# Editing an antibody Fv against a Conexibacter plasmid stabilization system protein

The target is a plasmid stabilization system protein from Conexibacter: MPEIRVAAAAAEDLRELILTHELPPDTPQRVAGRLSPLRRFPKLGPALDGRWAGTRYVLGPWSWLVIVYEYDASADVVTVLTMRDARRVDAPTSS

The starting Fv, with its heavy chain (HC) and light chain (LC) each numbered sequentially, is: VH: EVQLVESGGGLVQPGRSLTLSCGASGFTFSSYFMHWVRQAPGKGLEWVSGISGDGSKTGYADSVKGRFIISRDNAKNSLYLHMRSLTAEDTALYYCAKTLYSGGKSYFDFDYWGQGTLVTVSS VL: QSVLTQPPSVSAAPGQKVAISCSGSTSKGELAAVSWYQQFPGTAPKLLLYDDDERPSGIPDRFSGSKSGTSATLGITGLQTGDEAVYFCSTPVPLKSQLLFGGGTKLTVL

In silico complex, binder last:
């Protein structure tokens, strides 16, 4: 069964989201609940492309919360890389 | 009273350029993300582009990326869409839309829309 | 390429209820925060619901939303002839800074 790790950047993203969105104190537990299926199905989340190639995502306890992860099959490790608000326009102004 | 008034639509030939404008009033314009959404005659809605309050962040639909540029002038309370290399598929009523919330919360929920400006791309 | 699918039309009698579906067609099919819009002929769209089931001020509670991972539903109870309109769903595309609209559903109240 895969080990689930949370990168420091993802933990900080979640802390920031809890503050900015005034989320409940049990938010980390709810997020952990959304990650638990990855212990049996580490490729469950849709694969991302472009600059996110090699990663996958699942939605958090709220459907605007995107949890980005990678799965290293050789090490059998799921690593949560970042957490983002799907409703944000994050691209720098082009041209 | 929030008002959004689009202008600059018209008949243009394929391959040409056109700039749309949206004048805003009744809210703190610089605090809100603004968007362009279009609707081809008899068809559904298509999101075109969005821009952050300070103009530092933008998004574009794949169908317009590289051809359209969204911009804003906060001193004039104005939103713009510069459209290049127009084709018949760009024919639509173009709406200016304001997000429901200011700041960093949600950027894709549009509570106020203008009445639209019609762009027709035809030979 | 992600597509949001809505039925082209639905109908029901005044006083009845109706459900309008919105489905994603990509790999897992989970929809991010869904919004719903109402559009009468010749007018701009009006926001009905956001974040799956939140109502902006001024929207009556006979409009409701629900979501099951791969699909979202707009429910309208106590149908009135004034509810006859086209209804669109929308969902942000995760990590692309883009929004998708469904094709729209024409509601007829007979």

However plausible they seem, all structures and binding outcomes here are computed predictions, not measurements.

## Round 1: HC K57P and LC L31Q

With HC K57P and LC L31Q, predicted binding is sharply down from the starting design, which remains the reference, the best design so far. HC Lys57 lies against target Val89, Asp90 and Ala91, and its backbone hydrogen-bonds to target Thr93. LC Leu31 only grazes the target. The variant cannot be placed reliably. Proline restricts the backbone and lacks an amide hydrogen, so it may distort CDR-H2, though either edit could be responsible.

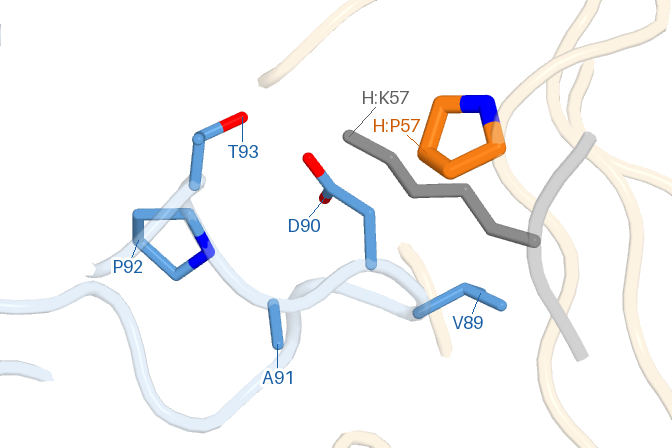
HC K57P beside target Val89 to Thr93, with the old side chain gray, the new one orange and target residues blue. Each close-up shows one of several predicted models, with close polar atoms joined by dashes; only those that persist from model to model count as bonds in the text.

## Round 2: HC Y107E and HC F108Y

HC Y107E and HC F108Y are predicted to leave the antibody better able to bind. HC Glu107 keeps the tyrosine's backbone pairing with target Arg87, adding a salt bridge to Arg88 and a hydrogen bond to the Val89 backbone. HC Tyr108 covers target Arg87 and Val89 as phenylalanine did. An acid beside two arginines plausibly explains the gain, even though HC Gly55 and Ser56 lose their hydrogen bonds to target Thr93. Both edits enter the reference.

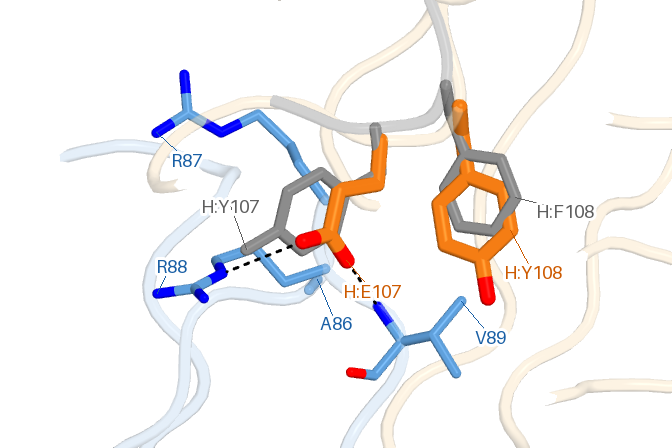
HC Y107E and HC F108Y with target Ala86 to Val89.

## Round 3: HC E107D and LC A32V

Given HC E107D and LC A32V, binding is expected to diminish, so neither is kept. The shorter HC Asp107 preserves the glutamate's interactions and also rests against target Val89. LC Val32 presses on target Ala86, which alanine only brushed. These contacts do not explain the decline.

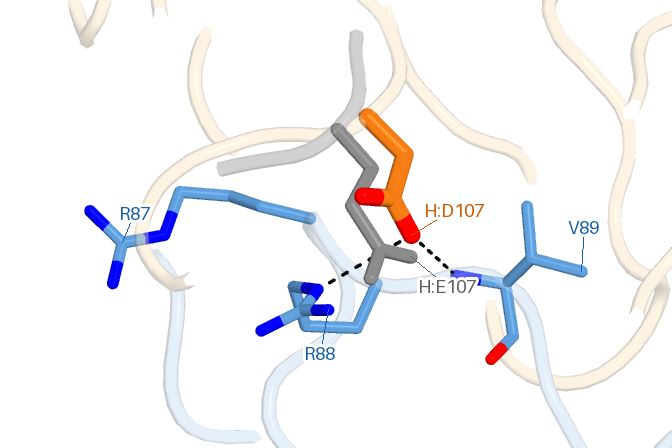
HC E107D with target Arg87, Arg88 and Val89.

## Round 4: HC F33I and LC A33S

With HC F33I and LC A33S present, the modelled hold on the target loosens greatly, and the reference stands. The HC Phe33 ring rests on target Val89, which isoleucine scarcely reaches. LC Ser33 still contacts target Ser63 and Arg87, but loses alanine's backbone pairing with Ser63 and its contact with Trp64. Thinner nonpolar packing may be the cause, although the two edits cannot be separated.

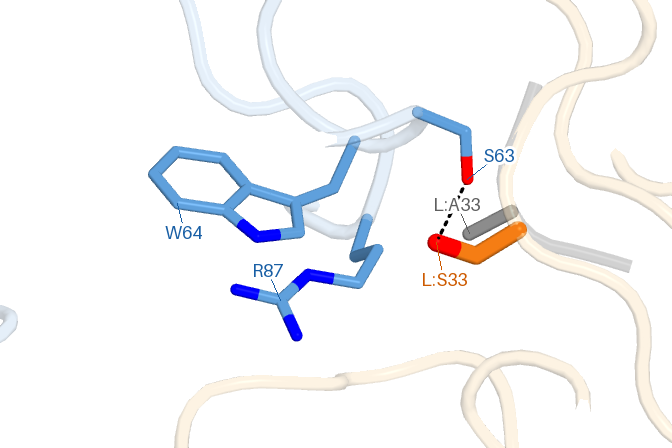
LC A33S with target Ser63, Trp64 and Arg87.

## Round 5: HC Y108D and LC G29S

Under HC Y108D and LC G29S, computed binding falls steeply, and both are discarded. HC Tyr108 lies across target Arg87 and Val89, while LC Gly29 skims target Pro46 and Tyr57. No dependable complex emerges. Aspartate might complement an arginine's charge, but it probably cannot replace the broad surface of an aromatic ring.

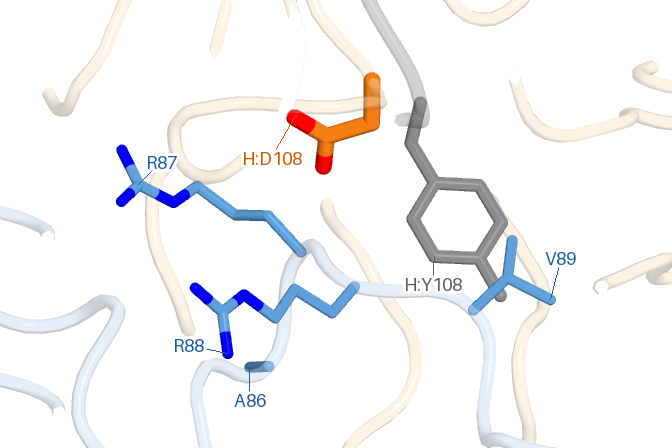
HC Y108D with target Ala86 to Val89.

## Round 6: LC L95F and LC S97E

The variant with LC L95F and LC S97E is predicted to bind far less avidly than the reference and is dropped. LC Leu95 sits among target Leu48, Trp52, Val68 and Arg84. Phenylalanine gains target Tyr57 and Val66 but loses Arg84. LC Glu97 gives up serine's hydrogen bond to the target Asp90 backbone and brings a negative charge near that acid. Ring bulk, the lost bond or repulsion may outweigh the restored CDR-H2 bonds to target Thr93.

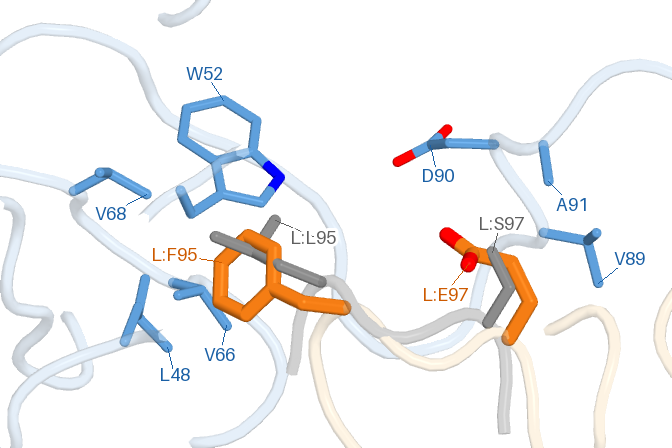
LC L95F and LC S97E with target Leu48, Trp52, Val66, Val68 and Asp90.

## Round 7: HC G104M and HC S106Q

For HC G104M and HC S106Q, the prediction is that binding is far down, leaving the reference unchanged. HC Gly104 lightly touches target His21 and Arg88, and HC Ser106 leans on target Arg87. The variant's placement is uncertain. Both edits enlarge small residues, which could crowd CDR-H3 or disfavor a turn that glycine allows.

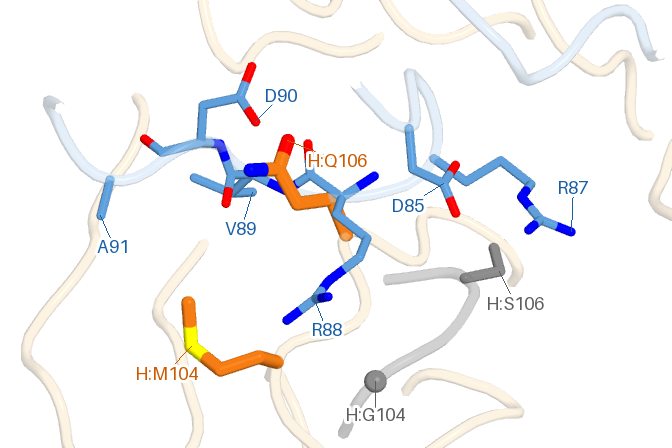
HC G104M and HC S106Q overlaid on the earlier pose, with target Asp85, Arg87 and Arg88.

## Round 8: HC G104N and HC K105D

HC G104N and HC K105D are expected to leave the antibody much less able to bind, and neither is retained. HC Gly104 and Lys105 both make only glancing contact with target Arg88. An acid looks attractive here, yet no trustworthy binding geometry results. Loss of the glycine is shared with round 7, suggesting that loop shape matters, though neither round isolates it.

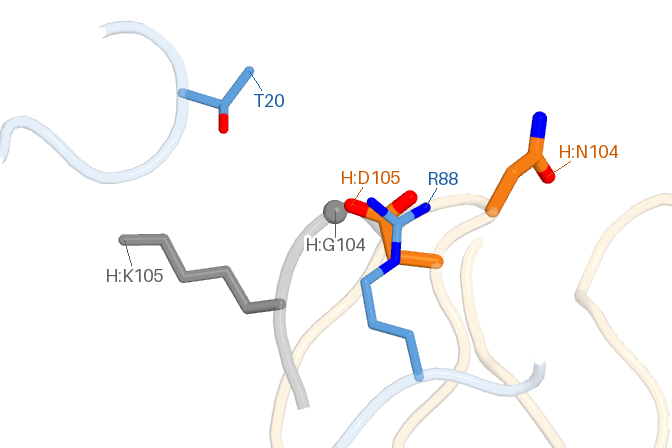
HC G104N and HC K105D overlaid on the earlier pose, with target Thr20 and Arg88.

## Round 9: HC E107W and LC L95I

Given HC E107W and LC L95I, expected binding is greatly diminished, and the reference stays. The new contacts cannot be assigned with confidence. Tryptophan is bulky and cannot reproduce the salt bridge from HC Glu107 to target Arg88. Isoleucine branches nearer the backbone than LC Leu95 and may fit less comfortably against target Leu48 and Trp52.

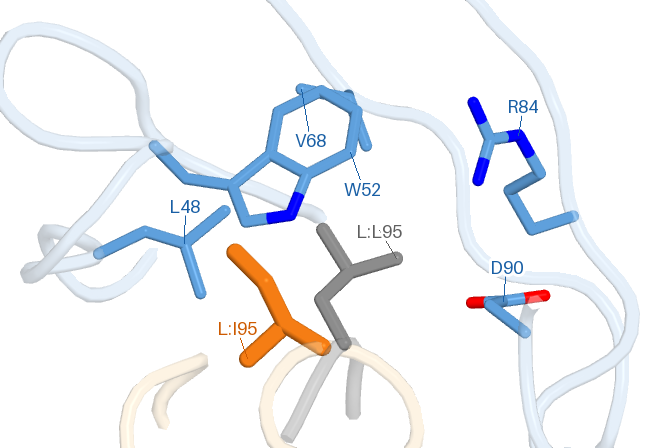
LC L95I overlaid on the earlier pose, with target Leu48, Trp52, Val68 and Arg84.

## Round 10: HC T58W and LC D51L

Once HC T58W and LC D51L are present, the predicted grip loosens severely, so both are set aside. LC Asp51 forms a salt bridge with target Arg87, whereas HC Thr58 only brushes target Val89. With no reliable structure for the variant, the causes are inferred: leucine removes a charge partner, and tryptophan may crowd CDR-H2.

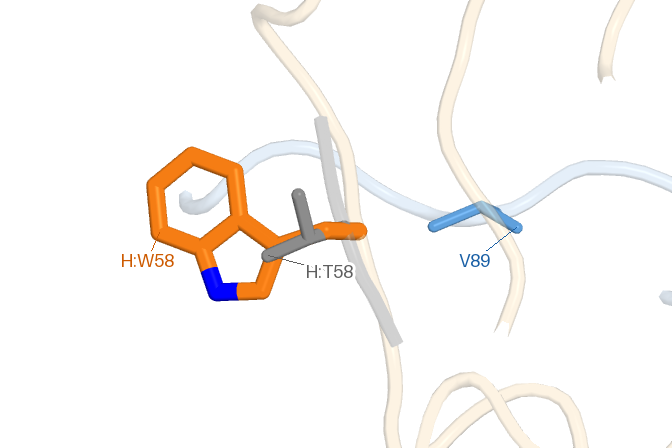
HC T58W overlaid on the earlier pose, with target Val89.

## Round 11: LC P94R and LC K96Y

With LC P94R and LC K96Y, computed binding drops a long way, and the reference is retained. LC Pro94 nestles against target Tyr57 and Val66, and LC Lys96 pairs with target Asp49. The variant has no well-defined position on the target. Arginine replaces a rigid, nonpolar ring with a flexible, charged chain, and tyrosine cannot form the salt bridge. Either change could be costly.

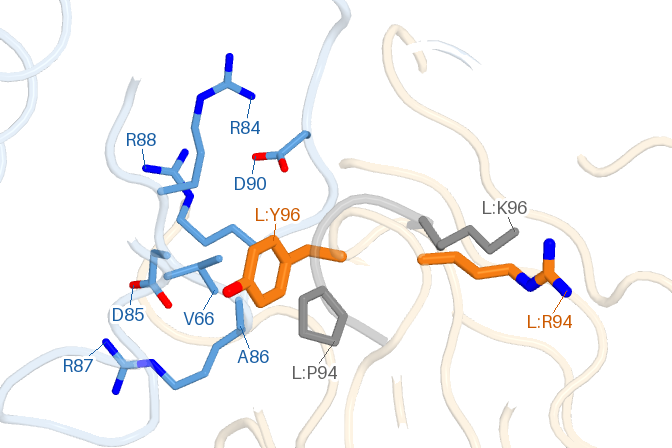
LC P94R and LC K96Y overlaid on the earlier pose, with target Val66 and Arg84 to Arg88.

## Round 12: HC K57R and HC S106R

The variant with HC K57R and HC S106R is modelled as binding much less avidly than the reference and is not kept. HC Lys57 already sits near the like charge of target Arg88, and HC Ser106 touches target Arg87. Arginines at both places could bring repulsion and crowding, but the complex is too uncertain to confirm this.

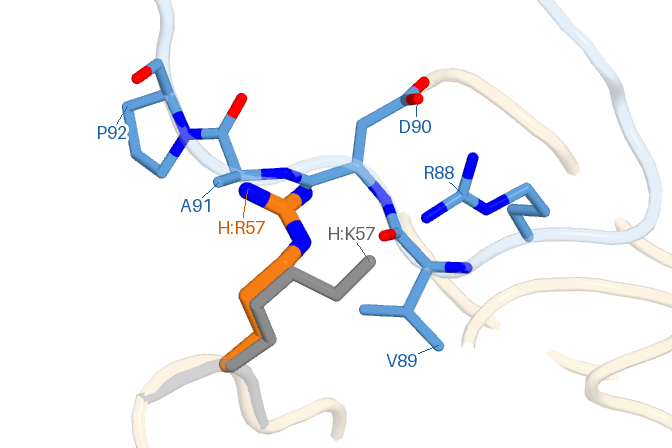
HC K57R overlaid on the earlier pose, with target Arg88 to Pro92.

## Round 13: LC S27L and LC L95I

For LC S27L and LC L95I, predicted binding is down, and neither edit advances. LC Leu27, like the serine, hardly reaches the target. LC Ile95 keeps leucine's partners and adds target Val66. Elsewhere, CDR-H2 regains hydrogen bonds to target Thr93, but HC Glu107 loses its salt bridge to target Arg88, which may account for the decline. Since isoleucine still fits here, HC E107W looks the likelier source of round 9's larger loss.

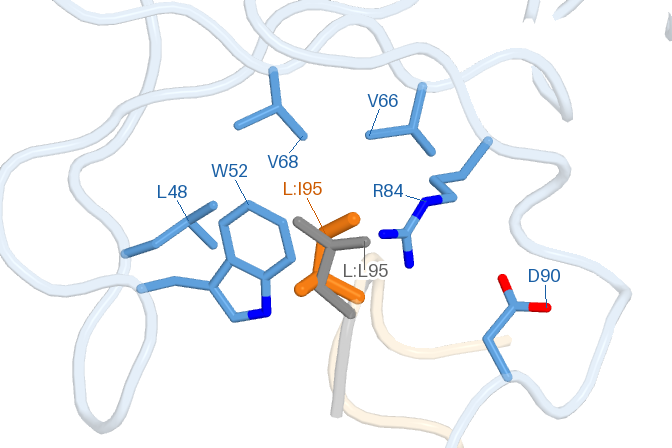
LC L95I with target Leu48, Trp52, Val66, Val68 and Arg84.

## Round 14: HC Y101W and LC K28I

HC Y101W and LC K28I are predicted to make the antibody better able to bind, and both join the reference. LC Lys28 has no persistent target contact, whereas the LC Ile28 backbone hydrogen-bonds to target Tyr57, perhaps because CDR-L1 settles differently. Neither HC Tyr101 nor HC Trp101 steadily touches the target, so the contacts say nothing about that edit's share.

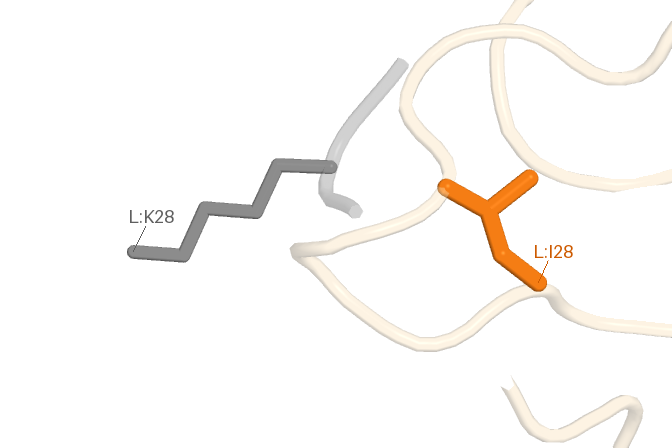
LC K28I with the earlier antibody overlaid on the variant's pose and no target residue near enough to draw.

## Round 15: LC E30M and LC L95K

Given LC E30M and LC L95K, binding is expected to be much diminished, and the reference holds. LC Glu30 forms a salt bridge with target Arg34 and touches Leu59, while LC Leu95 occupies a largely hydrophobic patch. No convincing complex is found. Methionine cannot pair with the arginine, and lysine would probably bury a positive charge beside target Arg84.

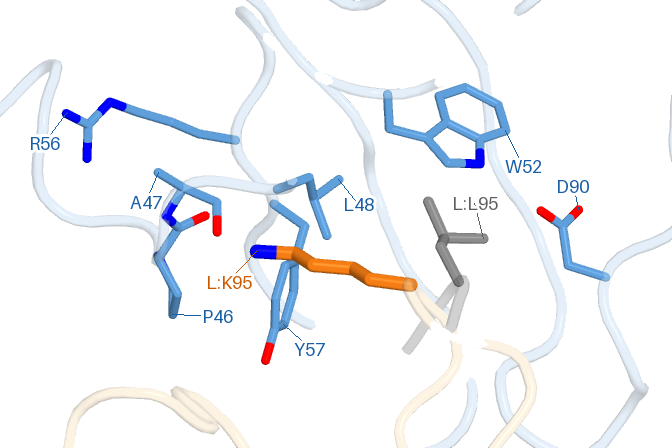
LC L95K overlaid on the earlier pose, with target Leu48, Trp52 and Tyr57.

## Round 16: HC K105Q and HC E107D

With HC K105Q and HC E107D in place, the modelled hold tightens, and this variant becomes the reference. The backbone hydrogen bond from HC position 105 moves from target Arg88 to Arg87. HC Asp107 keeps the salt bridge to target Arg88 and adds packing against Val89. HC Gly55 and Ser56 recover their bonds to target Thr93, while HC Lys57 leaves target Arg88 and Val89.

Removing a lysine near two arginines plausibly eases repulsion. HC E107D also appears in round 3's decline, so its companion edit or the surrounding sequence seems to matter.

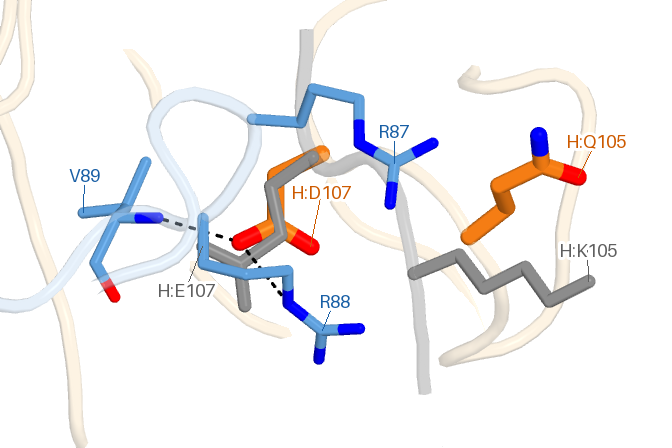
HC K105Q and HC E107D with target Arg87, Arg88 and Val89.

## Round 17: LC A32S and LC P94D

Under LC A32S and LC P94D, computed binding goes far down, and both are rejected. LC Ala32 makes only marginal contact, while LC Pro94 lies against target Tyr57 and Val66. The variant's binding mode is unresolved. As in round 11, a charged residue replaces the proline, suggesting that its rigidity or nonpolar surface is needed.

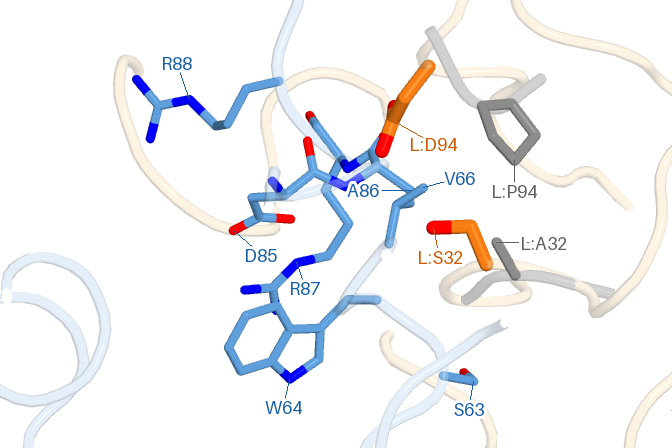
LC A32S and LC P94D overlaid on the earlier pose, with target Ser63, Trp64, Val66 and Ala86.

## Round 18: LC L95M and LC S97D

The variant with LC L95M and LC S97D is predicted to bind about as well as the reference, which is kept. Flexible, nonpolar LC Met95 retains leucine's partners and adds target Val66. LC Asp97 brings a like charge near target Asp90 but, unlike glutamate in round 6, preserves serine's hydrogen bonding to the target backbone. Both edits may be tolerated, or their effects may cancel.

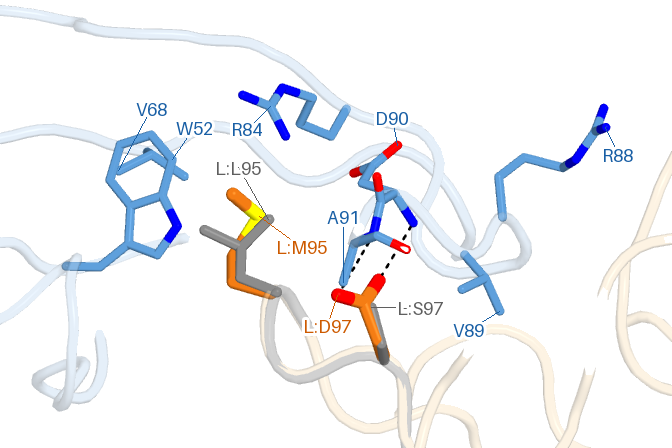
LC L95M and LC S97D with target Trp52, Val68, Arg84, Asp90 and Ala91.

## The resulting design and what the target wants

The best design overall comes from round 16: VH: EVQLVESGGGLVQPGRSLTLSCGASGFTFSSYFMHWVRQAPGKGLEWVSGISGDGSKTGYADSVKGRFIISRDNAKNSLYLHMRSLTAEDTALYYCAKTLWSGGQSDYDFDYWGQGTLVTVSS VL: QSVLTQPPSVSAAPGQKVAISCSGSTSIGELAAVSWYQQFPGTAPKLLLYDDDERPSGIPDRFSGSKSGTSATLGITGLQTGDEAVYFCSTPVPLKSQLLFGGGTKLTVL

It carries HC Y101W, K105Q, Y107D and F108Y, together with LC K28I. It is predicted to bind far better than the start, through a confidently modelled interface.

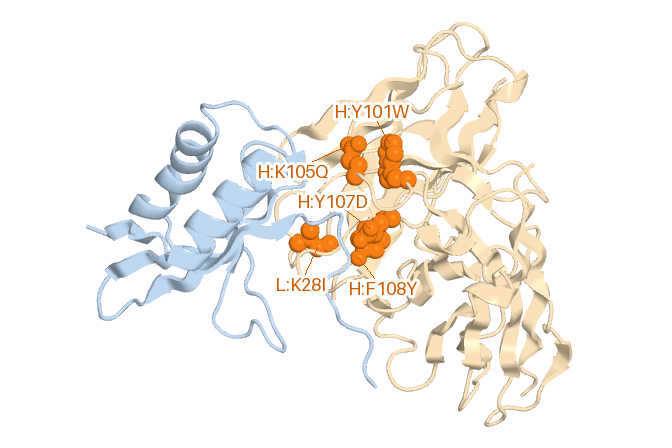
The whole final complex, with the target pale blue, the antibody pale orange and side chains that differ from the start as orange spheres.

The predictions favor a binder that complements target Arg87, Arg88 and Val89. That means acids at HC 107 and LC 51 for the arginines, aromatic rings at HC 33 and HC 108 for packing, and neutral glutamine at HC 105. The CDR-H2 backbone and a short hydrogen-bonding side chain at LC 97 secure the adjoining target stretch, Asp90 to Thr93.

On the light chain, they also favor leucine or methionine at LC 95 against target Leu48, Trp52 and Val68, proline at LC 94 against target Tyr57 and Val66, and an acid at LC 30 facing target Arg34.

They disfavor added positive charge near the arginines, larger residues at HC 104 and HC 106, proline or extra bulk in CDR-H2, and charge at LC 94 or LC 95. Because every round pairs two edits, each single-position preference remains an inference.